# Nanobody substitutions against ribosomal protein uS7c

The target is small ribosomal subunit protein uS7c from Chlamydomonas reinhardtii.

Target sequence: MPRRPINKKRTLLPDPVYNSVSVHMLVNRVLKSGKKSVAYRIVYNALKEIGDVTQKNPVEVFEKALDNVTPRVEVKPRRRAGAIQMVPRVLRLGDRARANSLRWIMEACDKRSGQPMVTKLKSEILDAYKKTGFAIRKKEELHKIAIANAMYAKKPQVIINAINLLVD

Starting nanobody, numbered sequentially: QVQLQESGGGLVQAGGSLRLSCAASGYTDGILVMGWYRQAPGKEREFVAAIKRGGRTDYADSVKGRFTISRDNAKNTVYLQMNSLKPEDTAVYYCAAFSREGRRYTVYWGQGTQVTVSS

Modelled complex:
Amino acid sequence: MPRRPINKKRTLLPDPVYNSVSVHMLVNRVLKSGKKSVAYRIVYNALKEIGDVTQKNPVEVFEKALDNVTPRVEVKPRRRAGAIQMVPRVLRLGDRARANSLRWIMEACDKRSGQPMVTKLKSEILDAYKKTGFAIRKKEELHKIAIANAMYAKKPQVIINAINLLVD
Amino acid sequence: QVQLQESGGGLVQAGGSLRLSCAASGYTDGILVMGWYRQAPGKEREFVAAIKRGGRTDYADSVKGRFTISRDNAKNTVYLQMNSLKPEDTAVYYCAAFSREGRRYTVYWGQGTQVTVSS
């Protein structure tokens, strides 16, 4: 029987505590060496601390932080006359956009040293919730690259409009 | 607001040259990139060349080595030197400016100038 790759877009089950797909995606990013119970403990402890500090529903804080970091554009490399050009296109909301946001949060955590992962996650998610910090700067850098290369897009106004929607 | 005015289009024989100009006026302090697009009859508008505020230039593959974009900052004007013109270069050429205005970005367009390259 031939394997059909059409079903690549698998629905990830929500986490069992907060019933959030985004939380499960974060757990998968924290996961090391197949020890999923350790990854869940790290994430749940970070969310608990976020709730304690903010006095808000921690999943709502986390989802808002993700929204703040989520870019509206991506850039794709294309080879052209012996050079690589970064061609922008609008990024549809969904698993790919969320994956970008989570990658930047994890990268921010990796750049911190001397702290437990629980503390790093808490700090980076709170920064993103306040629209500041490393992950926000990565999104802004991506948008600057997209603007600088908007001339390669078929309809530059579409790129510009998508970025402008996230200014506030 | 930024206003863009193109000039320098016309009729030229294949192998010939033209120089297009695009003068920017109004609030030009936010302009990050200026460049040229073209639209042939029955086709969608396509990128030709751009020059960024720092002076870096980029070209479409179809014009690289034949076209040169340059800028005169004192006049807020960009130029497109078009050499070795081909009939396939026949199009309306539009100037564009990519501007940052506060926290938002805007694209401004000129009205276009016709370039016709005869065989």

All structures and binding changes here come from computed predictions of each variant's interface, not from measurements.

## Trial 1: p.Phe98Lys

Binder Phe98 sits in CDR3, with no assignable contacts because the starting design has no reliable pose. The substitution is predicted to weaken binding. The lysine variant cannot be placed confidently either, so contacts offer no explanation. The start remains the incumbent, meaning the best design so far.

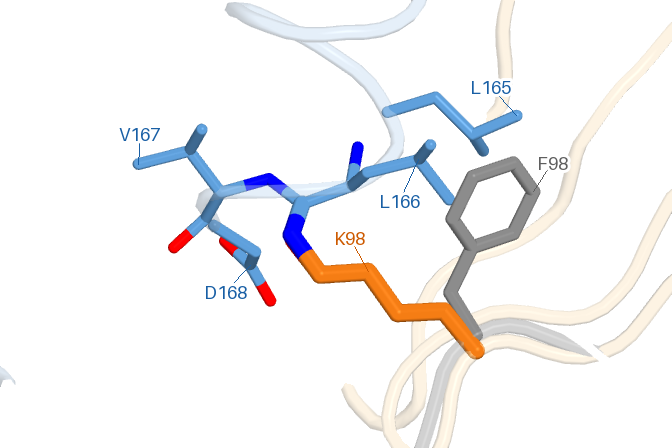
The p.Phe98Lys site, old binder overlaid on the new pose, with the old side chain gray, the new orange and target Leu165 to Asp168 blue. Each close-up shows one of several predicted models, with close polar atoms joined by dashes; the description keeps to bonds found in a majority of the models.

## Trial 2: p.Arg103Lys

Binder Arg103, also in CDR3, likewise has no dependable contacts. Modelled binding moves neither appreciably up nor down. The swap keeps the positive charge and leaves the pose unresolved, and the incumbent stays.

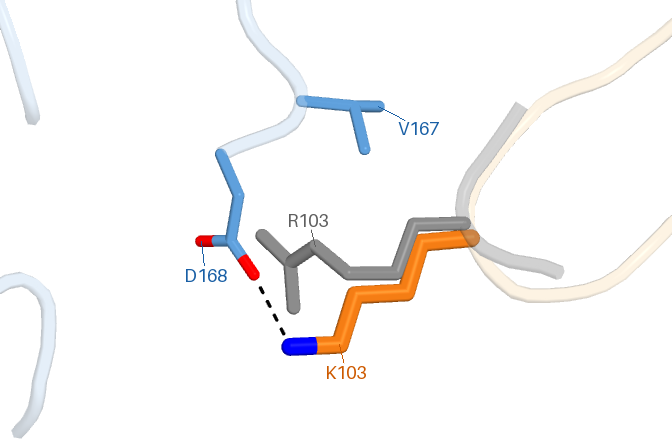
The p.Arg103Lys site with target Val167 and Asp168.

## Trial 3: p.Arg104Leu

A hydrophobic side chain replaces CDR3's charged Arg104, whose partners are uncertain. The predicted effect on binding is roughly neutral. There is still no trustworthy pose to interpret, and arginine is kept.

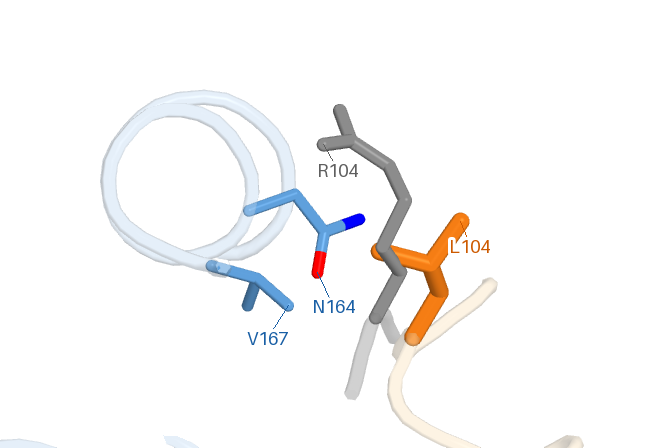
The p.Arg104Leu site with target Asn164 and Val167.

## Trial 4: p.Phe98Leu

Binder Phe98, still without defined contacts, becomes a smaller hydrophobic residue. Carrying it, the binder is expected to attach more firmly, and this variant becomes the incumbent.

A credible pose appears, with Leu98 against target Ile147, Met151 and Ile160. This nonpolar helical patch probably accommodates leucine better than either a rigid ring or lysine's charge.

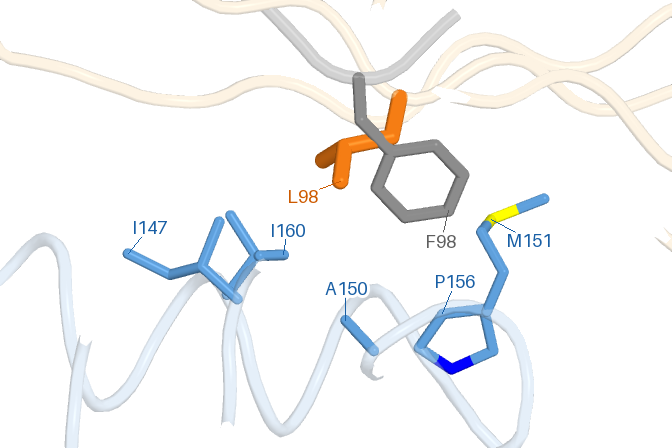
The p.Phe98Leu site with target residues including Ile147, Met151 and Ile160.

## Trial 5: p.Tyr105Glu

In CDR3, Tyr105 rests on target Ile147 and Ile160, and its backbone hydrogen-bonds to target Asn164. Predicted affinity after the substitution is sharply reduced, so tyrosine stays.

The binder no longer docks convincingly. Glutamate could still offer the backbone bond, so the likely problem is trading an aromatic surface for a charge beside two isoleucines.

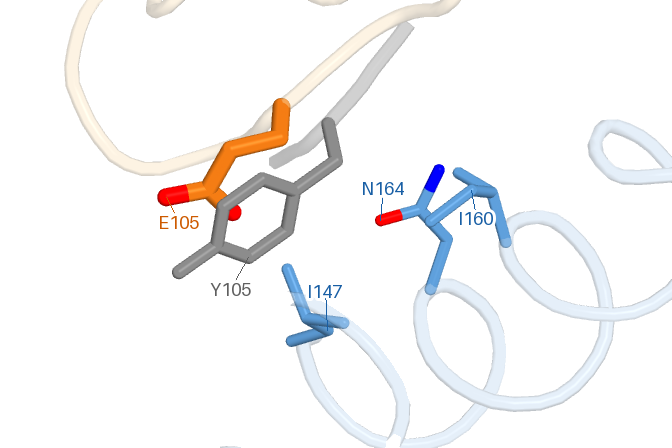
The p.Tyr105Glu variant overlaid on the earlier pose, with target Ile147, Ile160 and Asn164.

## Trial 6: p.Val33Ser

Val33 in CDR1 leans on target Met151. With serine, the modelled complex appears more stable than the incumbent, and the substitution is carried forward.

Ser33 only grazes that methionine, but binder Phe47, Ala50 and Lys52 gain packing against target Arg80, Tyr152 and Ala148, respectively. A smaller residue may let the surrounding surface settle closer.

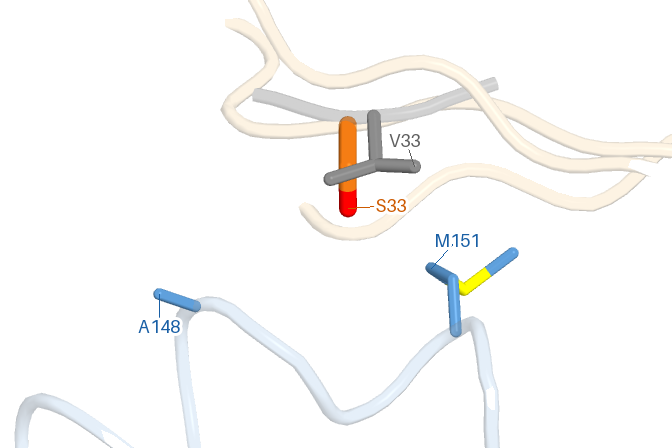
The p.Val33Ser site with target Ala148 and Met151.

## Trial 7: p.Thr106Leu

Thr106 in CDR3 just brushes target Ile160. Leucine weakens predicted binding and is dropped.

The larger side chain makes no closer contact. Binder Tyr37 gains packing and binder Lys52 and Asp58 gain hydrogen bonds, but the packing that arrived with Ser33 disappears, suggesting an unfavorable shift across the interface.

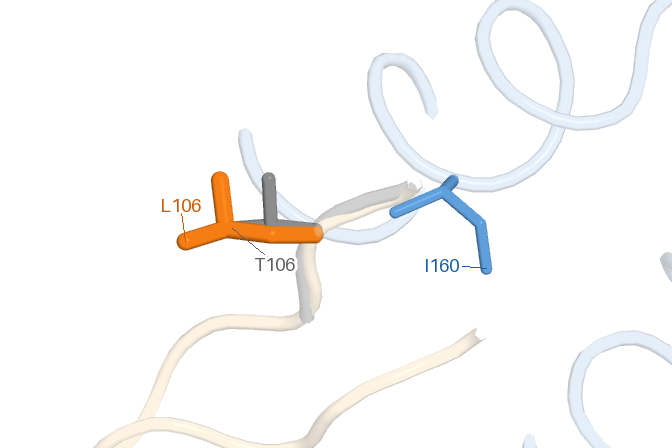
The p.Thr106Leu site with target Ile160.

## Trial 8: p.Tyr59Phe

Tyr59 in CDR2 lightly touches target Arg80 and Ala81. Without its hydroxyl, computed binding stays about level, and the incumbent stands.

Phe59 is equally peripheral. The backbone of binder Thr57 gains a hydrogen bond to target Gln85, while losses include binder Glu44's salt bridge to target Lys154. The hydroxyl seems dispensable.

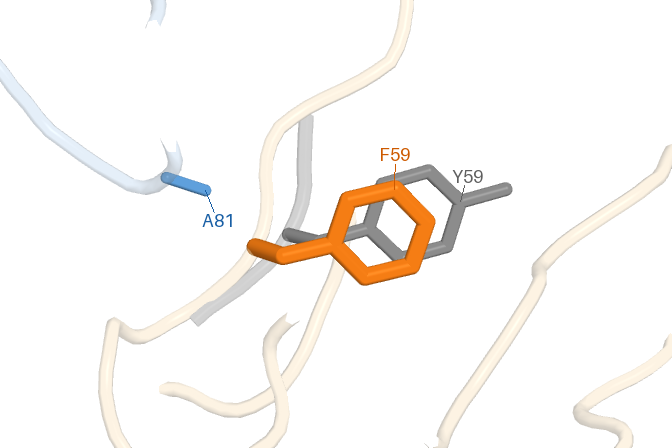
The p.Tyr59Phe site with target Ala81.

## Trial 9: p.Arg56Asp

This reverses the charge of CDR2's Arg56, which scarcely reaches target Tyr152. The predicted effect on binding is positive, giving a new incumbent.

Asp56 is similarly marginal, and binder Glu44 loses its salt bridge, so contacts do not explain the gain. One possibility is reduced long-range repulsion from a target rich in arginine and lysine.

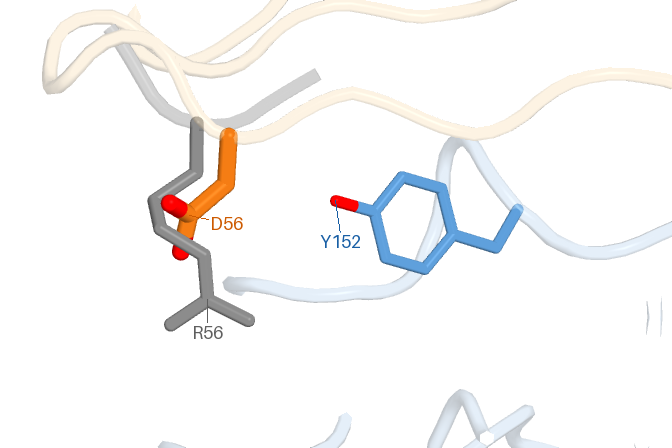
The p.Arg56Asp site with target Tyr152.

## Trial 10: p.Val107Trp

Val107 in CDR3 nestles against target Pro156, Gln157 and Ile160. Carrying tryptophan, the binder is expected to attach much less firmly, so valine stays.

Trp107 exchanges target Ile160 for Met151. Despite a new hydrogen bond from binder Lys52, binder Tyr37 loses its bond to the backbone of target Ala153, and some CDR2 packing goes too. The bulky ring probably displaces its neighbors.

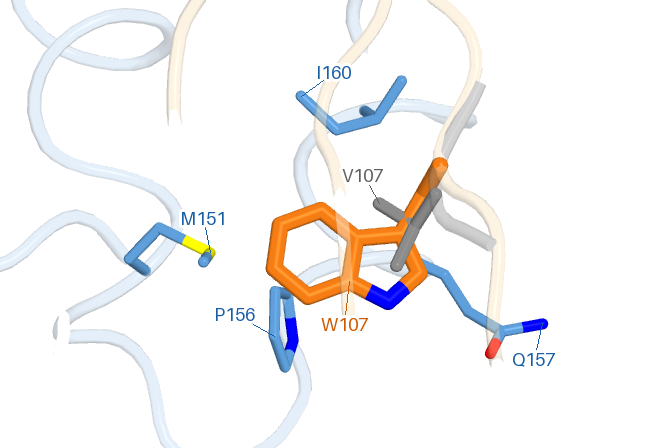
The p.Val107Trp site with target Met151, Pro156, Gln157 and Ile160.

## Trial 11: p.Gly35Asn

Gly35 in CDR1 makes only glancing contact with target Met151. Computed affinity after the substitution is greatly reduced, and glycine is kept.

Binder Asn35, Tyr37 and Val107 now press on that methionine, while binder Ser33 and Ala50 lose hold of it. Tyr37 again loses its bond to target Ala153. Glycine likely leaves room that a polar side chain crowds.

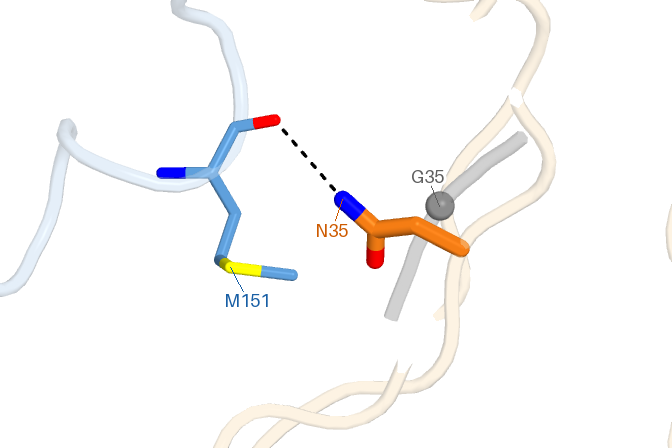
The p.Gly35Asn site with target Met151.

## Trial 12: p.Lys52Asn

Lys52 in CDR2 lies against target Asn149 and Tyr152, hydrogen-bonding to the former. With asparagine, the predicted complex appears far less stable than the incumbent, which stays.

Asn52 finds no lasting partner, and binder Asp61 and Lys64 lose hydrogen bonds to the backbone of target Ala81. Asparagine is presumably too short to supply lysine's combination of packing and hydrogen bonding.

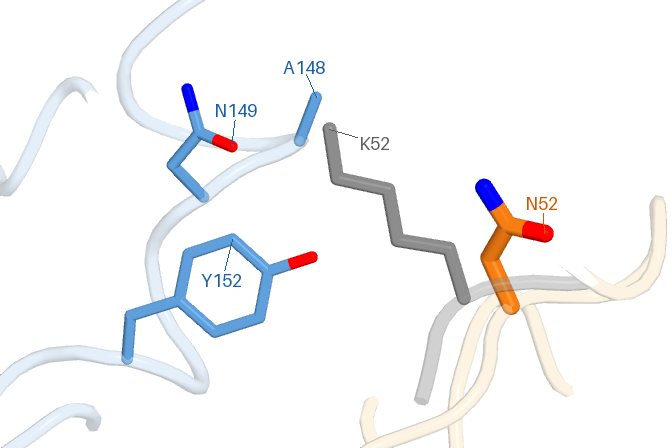
The p.Lys52Asn site with target Ala148, Asn149 and Tyr152.

## Trial 13: p.Asp58Gly

Asp58 in CDR2 forms a salt bridge with target Arg80 and sits against target Gln85 and Tyr152. Removing its side chain improves predicted binding, and the variant becomes the incumbent.

Gly58 makes little contact, and several contacts elsewhere lapse. However, binder Tyr59's backbone now hydrogen-bonds to target Gln85, and binder Glu44 regains its bridge to target Lys154. Added room or flexibility may be worth more than aspartate's ion pair.

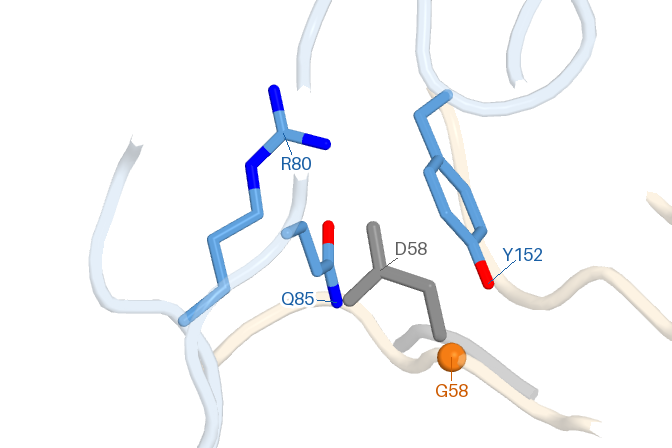
The p.Asp58Gly site with target Arg80, Gln85 and Tyr152.

## Trial 14: p.Tyr59Asp

Binder Tyr59 now engages target Gln85 through its backbone. Aspartate has essentially no effect on predicted binding and is not adopted.

Asp59 keeps the same bond. Together with the phenylalanine result, this suggests that the side chain matters little here.

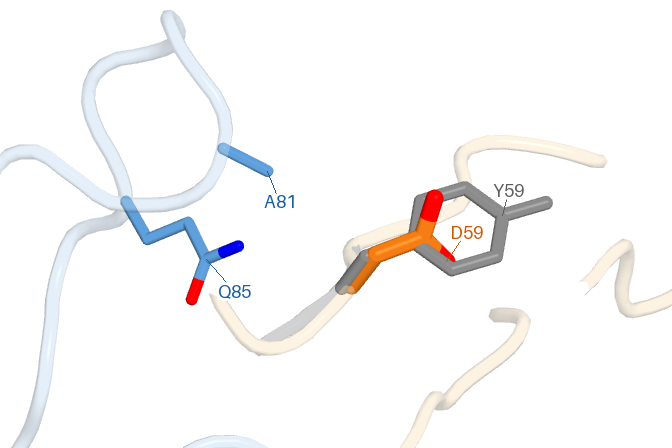
The p.Tyr59Asp site with target Ala81 and Gln85.

## Trial 15: p.Ala50Tyr

Ala50 in CDR2 fits against target Met151 and Tyr152. Modelled binding moves steeply downward with tyrosine, so alanine stays.

Tyr50 retains both contacts and adds a hydrogen bond to target Tyr152, but binder Lys52 loses its packing on that residue. The ring probably crowds a snug site, outweighing the new bond.

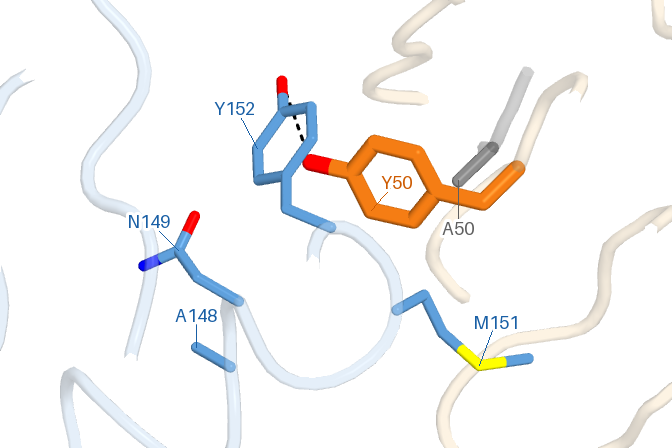
The p.Ala50Tyr site with target Ala148, Asn149, Met151 and Tyr152.

## The resulting design

The best design carries p.Val33Ser + p.Arg56Asp + p.Asp58Gly + p.Phe98Leu. Its predicted binding is far better than the start's, with moderate confidence in the interface.

Final sequence: QVQLQESGGGLVQAGGSLRLSCAASGYTDGILSMGWYRQAPGKEREFVAAIKRGGDTGYADSVKGRFTISRDNAKNTVYLQMNSLKPEDTAVYYCAALSREGRRYTVYWGQGTQVTVSS

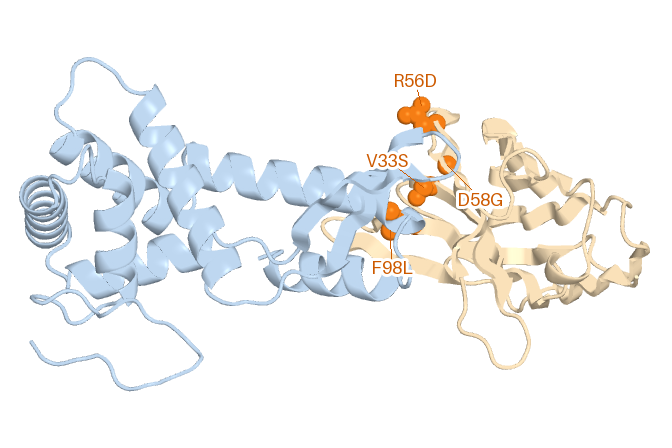
The final complex, target pale blue and binder pale orange, with side chains that differ from the start as orange spheres.

## What this target wants

The predictions favor well-fitted hydrophobic CDR3 side chains: Leu98 and Tyr105 over target Ile147 and Ile160, and compact Val107 against target Pro156, Gln157 and Ile160. Around target Met151 and Tyr152, they favor small binder residues (Ser33, Gly35, Ala50 and Gly58), plus the long Lys52 reaching target Asn149. Aspartate is preferred to arginine at binder position 56.

The modelled framework contributes too, although these positions are untested. Binder Tyr37 hydrogen-bonds to the target backbone, Glu44 pairs with target Lys154, and Phe47 covers target Met151 and Tyr152.

Binder position 59 appears tolerant. The predictions argue against charge at binder positions 98 and 105, added bulk at 35, 50 and 107, leucine at 106, and shortening Lys52.